# Mutations in a minibinder modelled against dephospho-CoA kinase domain-containing protein

The target was dephospho-CoA kinase domain-containing protein, from Eutheria.

Target sequence: MFLVGLTGGIASGKSSVIQVFQQLGCAVIDVDVIARHIVQPGCPAHRRIVEAFGTEVLLENGDINRKVLGDLIFNQPDRRQLLNSITHPEIRKEMMKETFKYFLRGYRYVILDIPLLFETKKLLKYMKHTVVVYCDRDTQLARLMKRNNLNREDAEARINSQLPLKDKARMANHVLDNSGEWSLTRRQVILLHAKLERSMEYLPLRLGFLTGLAGIASLLYLLTRYLLPSPQLGNPGSKP

Starting binder sequence: MKYEDLSESDKRIVRNMRAIGREARRKGYPISPEAVDRQAFHFIKDPLEGFLQYLLFVYLFLDPDDD

Nothing here was measured: every structure and every effect is a prediction.

## 1. p.Asp63Thr

The predicted outcome of p.Asp63Thr for engagement of the target was a loss. In the starting binder, the first working design, loop residue Asp63 only grazed target Arg36 and Arg66. The variant could not be placed reliably, and such faint contacts left the loss unexplained.

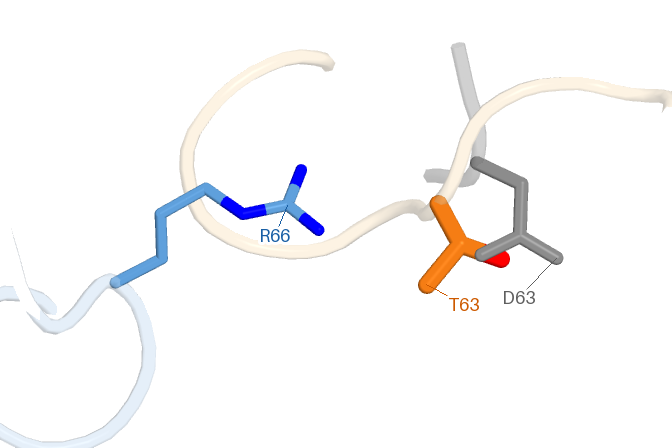
The p.Asp63Thr site beside target Arg66, with the old side chain gray, the new one orange and the target blue. Only one of the repeated predictions is pictured each time, with dashes for its possible hydrogen bonds; some don't hold up in repeat predictions, and the text doesn't count them.

## 2. p.Leu56His

When introduced into this binder, p.Leu56His impaired predicted binding. Leu56, in helix 3, had rested against target Thr87 and Ile91. No dependable pose emerged with histidine, whose polar ring probably suited this largely nonpolar patch poorly.

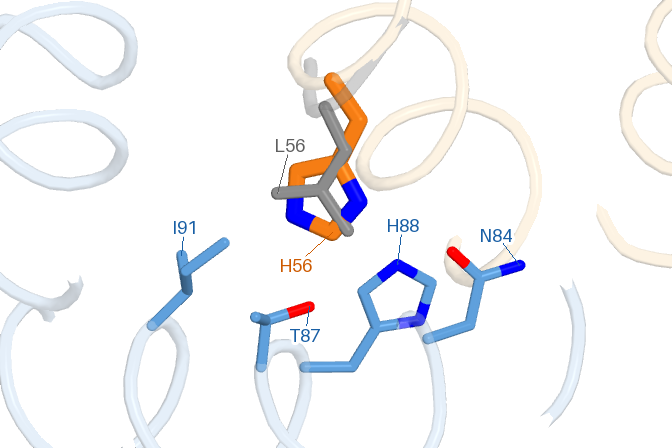
The p.Leu56His site with target Asn84, Thr87, His88 and Ile91.

## 3. p.Leu62Phe

In the p.Leu62Phe variant, the modelled interaction was weakened. Binder loop residue Leu62 had hydrogen-bonded to target Arg66 through the backbone. Such a bond need not depend on the side chain, and with the new pose uncertain, the cause remained unclear.

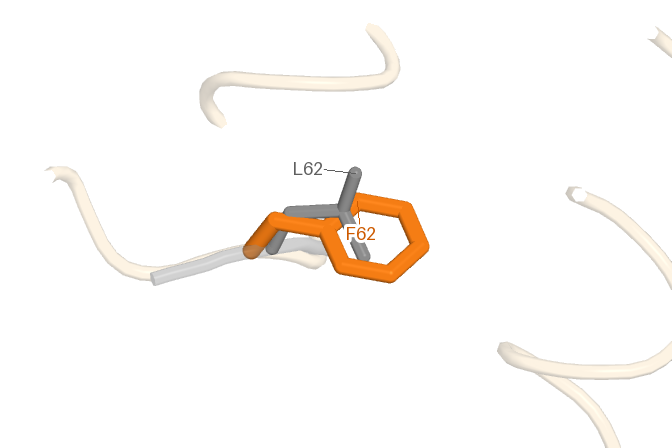
The p.Leu62Phe site, with no target residue near enough to draw.

## 4. p.Gly28Asp and p.Tyr54Met

Together, p.Gly28Asp and p.Tyr54Met read as a loss in predicted affinity. Binder loop residue Gly28 had brushed target Lys67, while Tyr54 in helix 3 lay against target Pro115 and Leu116. The variant's placement was unresolved. Losing either glycine's flexibility or the aromatic packing could have been responsible.

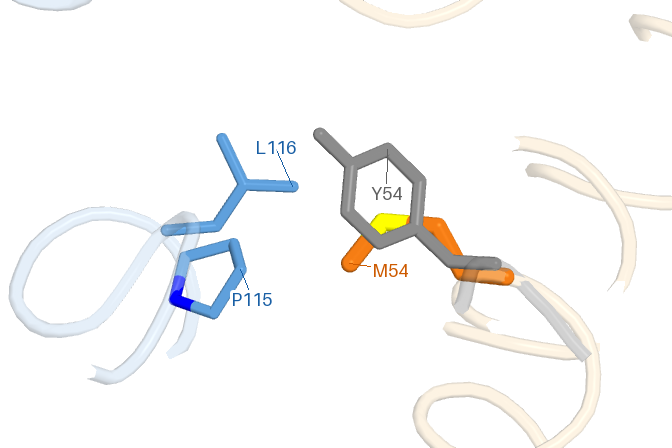
The p.Tyr54Met site with target Pro115 and Leu116.

## 5. p.Leu60Ser

Judged against the working design, the p.Leu60Ser variant's predicted hold was looser. Leu60, in helix 3, had nestled among target Arg66, Leu69, Gly70 and Ile73. Serine gave no trustworthy pose and was probably too small and polar to replace that packing.

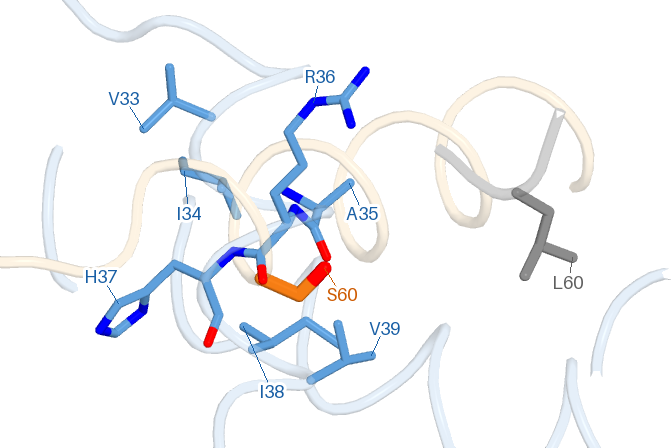
The p.Leu60Ser variant laid onto the earlier pose, with target residues Val33 through Val39.

## 6. p.Val58Asp

For p.Val58Asp, the computed outcome was a loss of engagement. Val58, in helix 3, had lightly touched target Asp32 and Arg36. Repulsion from Asp32 or aspartate's low helix propensity might have mattered, but there was no reliable pose to inspect.

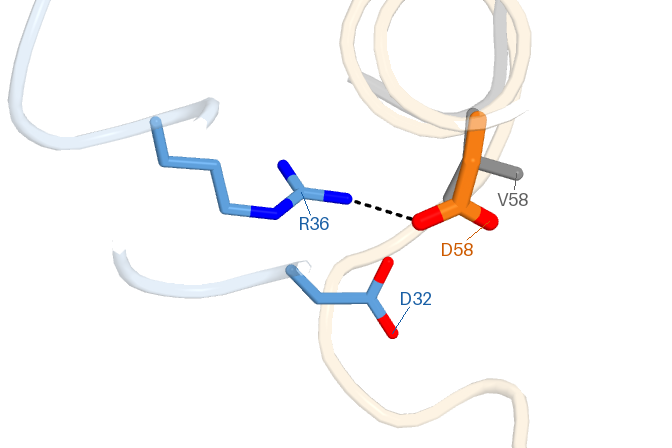
The p.Val58Asp site with target Asp32 and Arg36.

## 7. p.Pro30Leu

Introducing p.Pro30Leu improved predicted binding, and this variant became the working design. Binder loop residue Pro30 had leaned on target Asp71 and made a backbone hydrogen bond to target Asn75. Leucine kept both contacts and added a backbone hydrogen bond to Asp71, plausibly because it has the amide hydrogen that proline lacks.

Elsewhere, binder Gln53 gained packing against target His88, binder Leu62 a backbone hydrogen bond to target Arg36, and binder Asp63 a salt bridge to target Arg66. Binder Leu60 lost its packing against target Arg66 and Ile73.

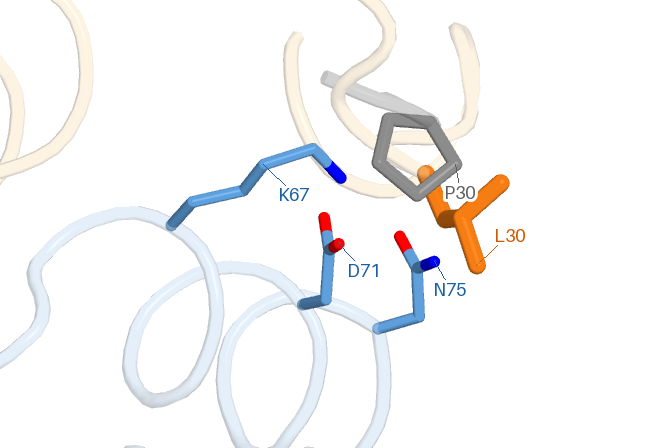
The p.Pro30Leu site with target Lys67, Asp71 and Asn75.

## 8. p.Leu60Gln and p.Asp63Tyr

In the variant carrying p.Leu60Gln and p.Asp63Tyr, the modelled interaction was greatly weakened. Binder Leu60 had covered target Leu69 and Gly70, and binder Asp63 had paired with target Arg66. No clear pose emerged. As with serine, polarity at position 60 was a plausible cause, though neither mutation was tested alone.

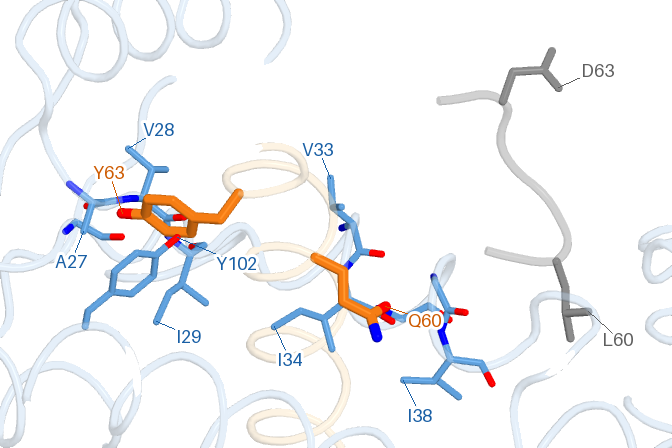
The p.Leu60Gln and p.Asp63Tyr variant laid onto the earlier pose, with target residues including Ile29, Val33, Ile34 and His37.

## 9. p.Ile13Val and p.Leu62Met

The prediction for p.Ile13Val with p.Leu62Met was a loss in affinity. In binder helix 1, Ile13 had grazed target Glu119, and valine grazed target Thr120 instead. Binder Met62 retained the backbone hydrogen bonds to target Arg36 and Arg66. These similar contacts did not explain the loss.

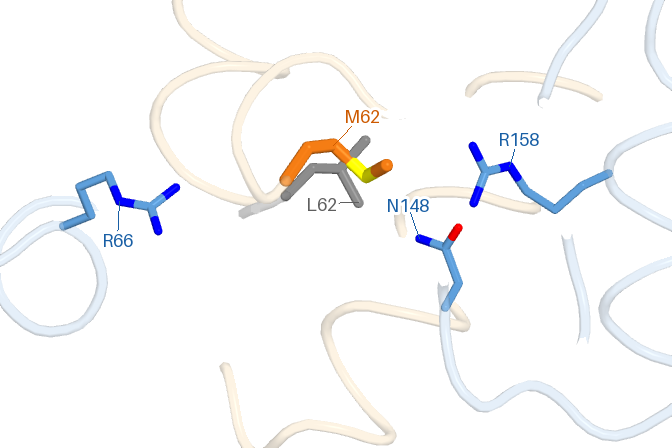
The p.Leu62Met site with target Arg66, Asn148 and Arg158.

## 10. p.Leu55Met

Compared with the working design, the p.Leu55Met variant had a looser predicted hold. Leu55, in helix 3, had sat against target Val31, whereas the variant's position was uncertain. Since methionine is also hydrophobic, leucine's branched shape may have mattered.

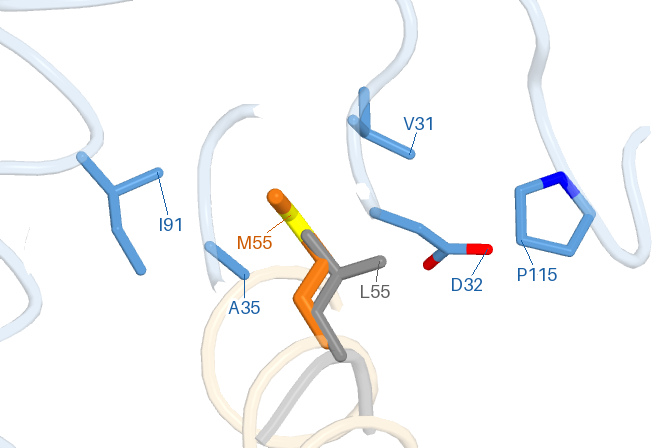
The p.Leu55Met site with target Val31, Asp32, Ala35, Ile91 and Pro115.

## 11. p.Tyr29Trp and p.Leu56His

The predicted outcome of p.Tyr29Trp with p.Leu56His was a large loss of engagement. Binder loop residue Tyr29 had lain along target Lys67, and binder Leu56 against target Thr87 and Ile91. The variant had no convincing pose. Histidine alone had been unfavorable in design 2 and probably contributed again, while tryptophan's share was unknown.

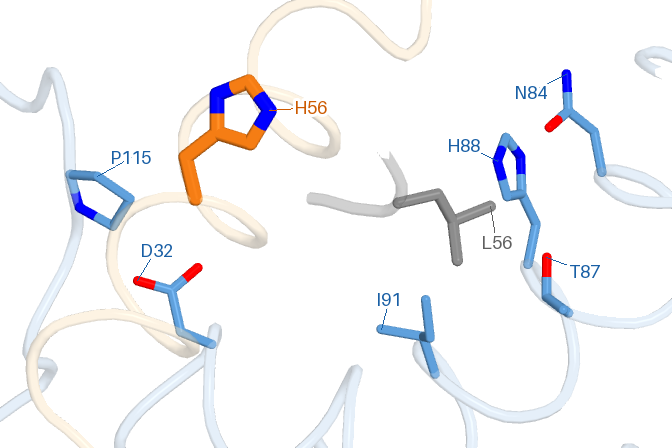
The p.Leu56His site laid onto the earlier pose, with target residues including Thr87, His88 and Ile91.

## 12. p.Gln53Ser

When introduced into the binder, p.Gln53Ser improved modelled binding and was carried forward. Gln53, in helix 3, had pressed against target Asn84 and His88. Serine hydrogen-bonded to both and also made a backbone hydrogen bond to His88, suggesting that a short hydroxyl side chain fitted this polar spot better. Binder Ala35 also gained packing against target Asn75.

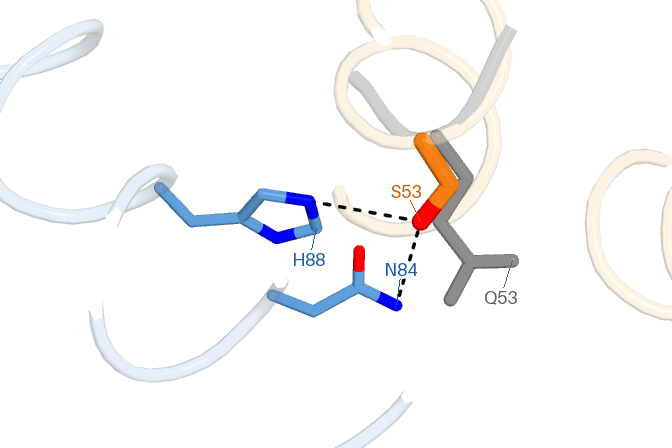
The p.Gln53Ser site with target Asn84 and His88.

## 13. p.Arg38Lys and p.Tyr59Ile

With p.Arg38Lys and p.Tyr59Ile, the predicted interaction was much weaker. Binder Arg38, in helix 2, had sat near the like-charged target Arg80. Tyr59, in helix 3, had packed against target Arg36, Val39 and Arg66, with a backbone hydrogen bond to Arg66. The variant could not be positioned with confidence. Since lysine kept the charge, losing the aromatic ring seemed the likelier cause, but the effects were not separated.

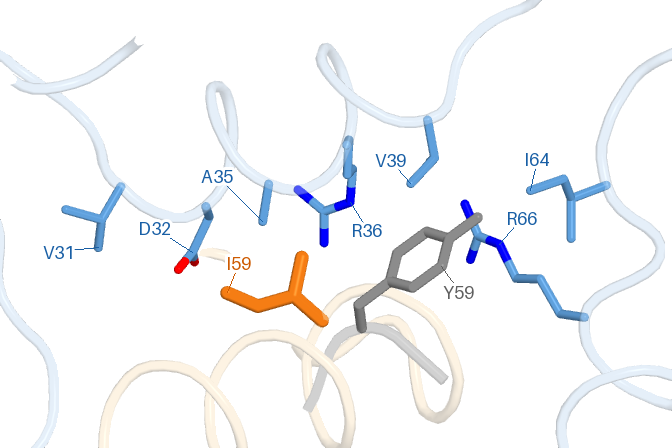
The p.Tyr59Ile site with target residues including Arg36, Val39 and Arg66.

## 14. p.Ser9Gln

The p.Ser9Gln mutation read as no real difference in predicted affinity and was not kept. Ser9, in helix 1, had hydrogen-bonded to the backbone of target Glu119. Glutamine bonded to the backbones of target Phe118 and Glu119 and to target Lys121, and packed against the latter two. The cost of ordering a longer side chain may have offset the added contacts.

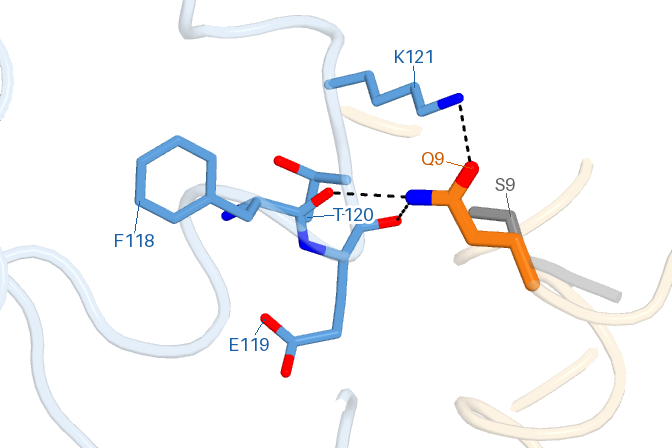
The p.Ser9Gln site with target Phe118, Glu119, Thr120 and Lys121.

## 15. p.Arg12Ala and p.Arg38Glu

Judged against the working design, the variant with p.Arg12Ala and p.Arg38Glu had a far firmer predicted hold, and both mutations were kept. In binder helix 1, Arg12 had rested on target Leu163, while alanine met both Gln162 and Leu163. Binder Glu38 replaced the like-charge approach to target Arg80 with a salt bridge. Turning repulsion into attraction plausibly helped, although neither mutation could be credited alone.

Binder Ser9 and Ile13 also gained packing against target Glu119, and binder Arg15 a hydrogen bond to the backbone of target Asn160. Binder Ala35 and Leu52 lost packing against target Asn75 and Ile91, respectively, and binder Asp65 lost a salt bridge to target Arg147.

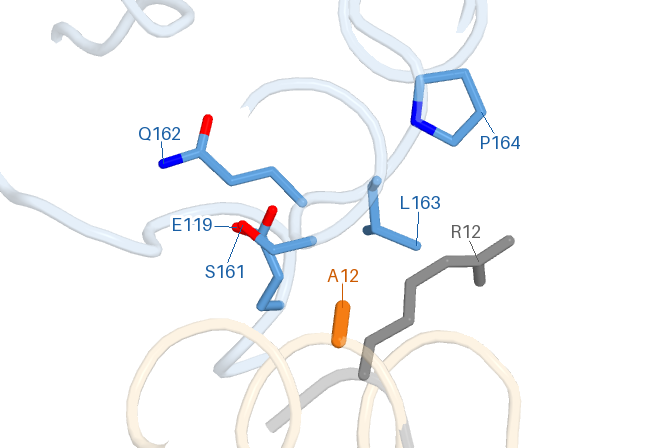
The p.Arg12Ala site with target Glu119, Ser161, Gln162, Leu163 and Pro164.

## 16. p.Asp63Ser

The outcome of p.Asp63Ser for predicted engagement was essentially no change, so the working design kept Asp63. Serine only skimmed target Arg66, where aspartate had formed a salt bridge. Binder Leu62 lost its backbone hydrogen bond to target Arg36, while binder Asp66 gained a hydrogen bond to target Asn148. The salt bridge therefore appeared dispensable.

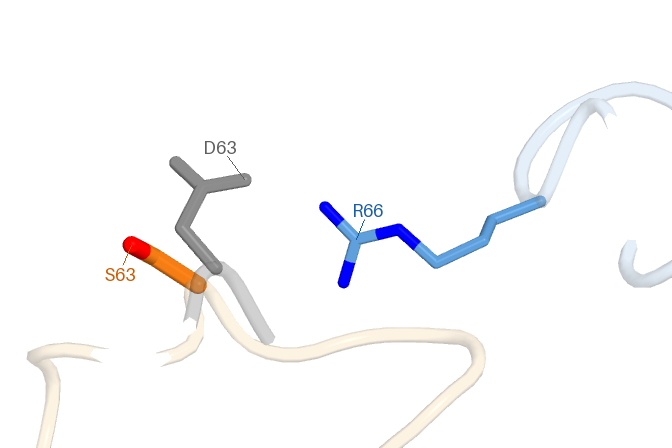
The p.Asp63Ser site with target Arg66.

## 17. p.Glu38Asp

Introducing p.Glu38Asp had no appreciable effect on predicted binding, and Glu38 stayed. Both acids formed the salt bridge to target Arg80, suggesting that charge mattered more than length. Binder Ala35 regained packing against target Asn75, while binder Ala12 and Val36 lost theirs against target Gln162 and Phe74, respectively.

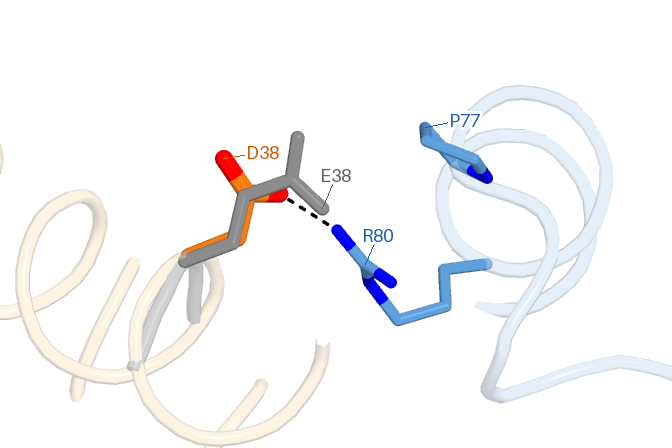
The p.Glu38Asp site with target Pro77 and Arg80.

## The final design and what the target favored

The best design was design 15, which carried p.Arg12Ala, p.Pro30Leu, p.Arg38Glu and p.Gln53Ser and was predicted to bind far better than the start.

Final binder sequence: MKYEDLSESDKAIVRNMRAIGREARRKGYLISPEAVDEQAFHFIKDPLEGFLSYLLFVYLFLDPDDD

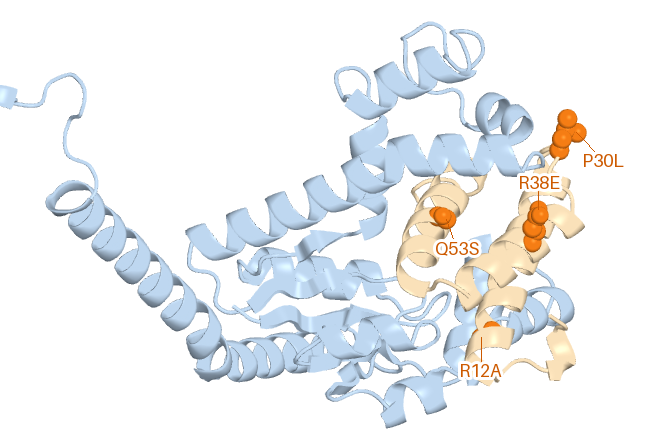
The whole final complex, with the target pale blue, the binder pale orange and side chains that differ from the start as orange spheres.

Binder helix 3 carried much of the modelled interface. The predictions favored leucine at positions 55, 56 and 60, facing target Val31, Ile91 and Leu69, respectively. Support for the aromatic binder residues Tyr54 and Tyr59 came from their contacts and from paired mutations only. Binder Phe51, Phe57 and Phe61 also supplied nonpolar packing but were never varied.

Around this core, the predictions favored leucine over proline at binder position 30, and serine at 53 beside target Asn84 and His88. They also favored an acid at binder position 38, opposite target Arg80, together with alanine at 12. Extra contacts at position 9 brought no advantage, and position 63 accepted aspartate or serine.

The predictions argued against polar replacements at binder positions 56 and 60, aspartate at 58, methionine at 55, phenylalanine at 62 and threonine at 63. Overall, they favored a closely fitted hydrophobic helix bordered by well-placed hydrogen bonds and complementary charge.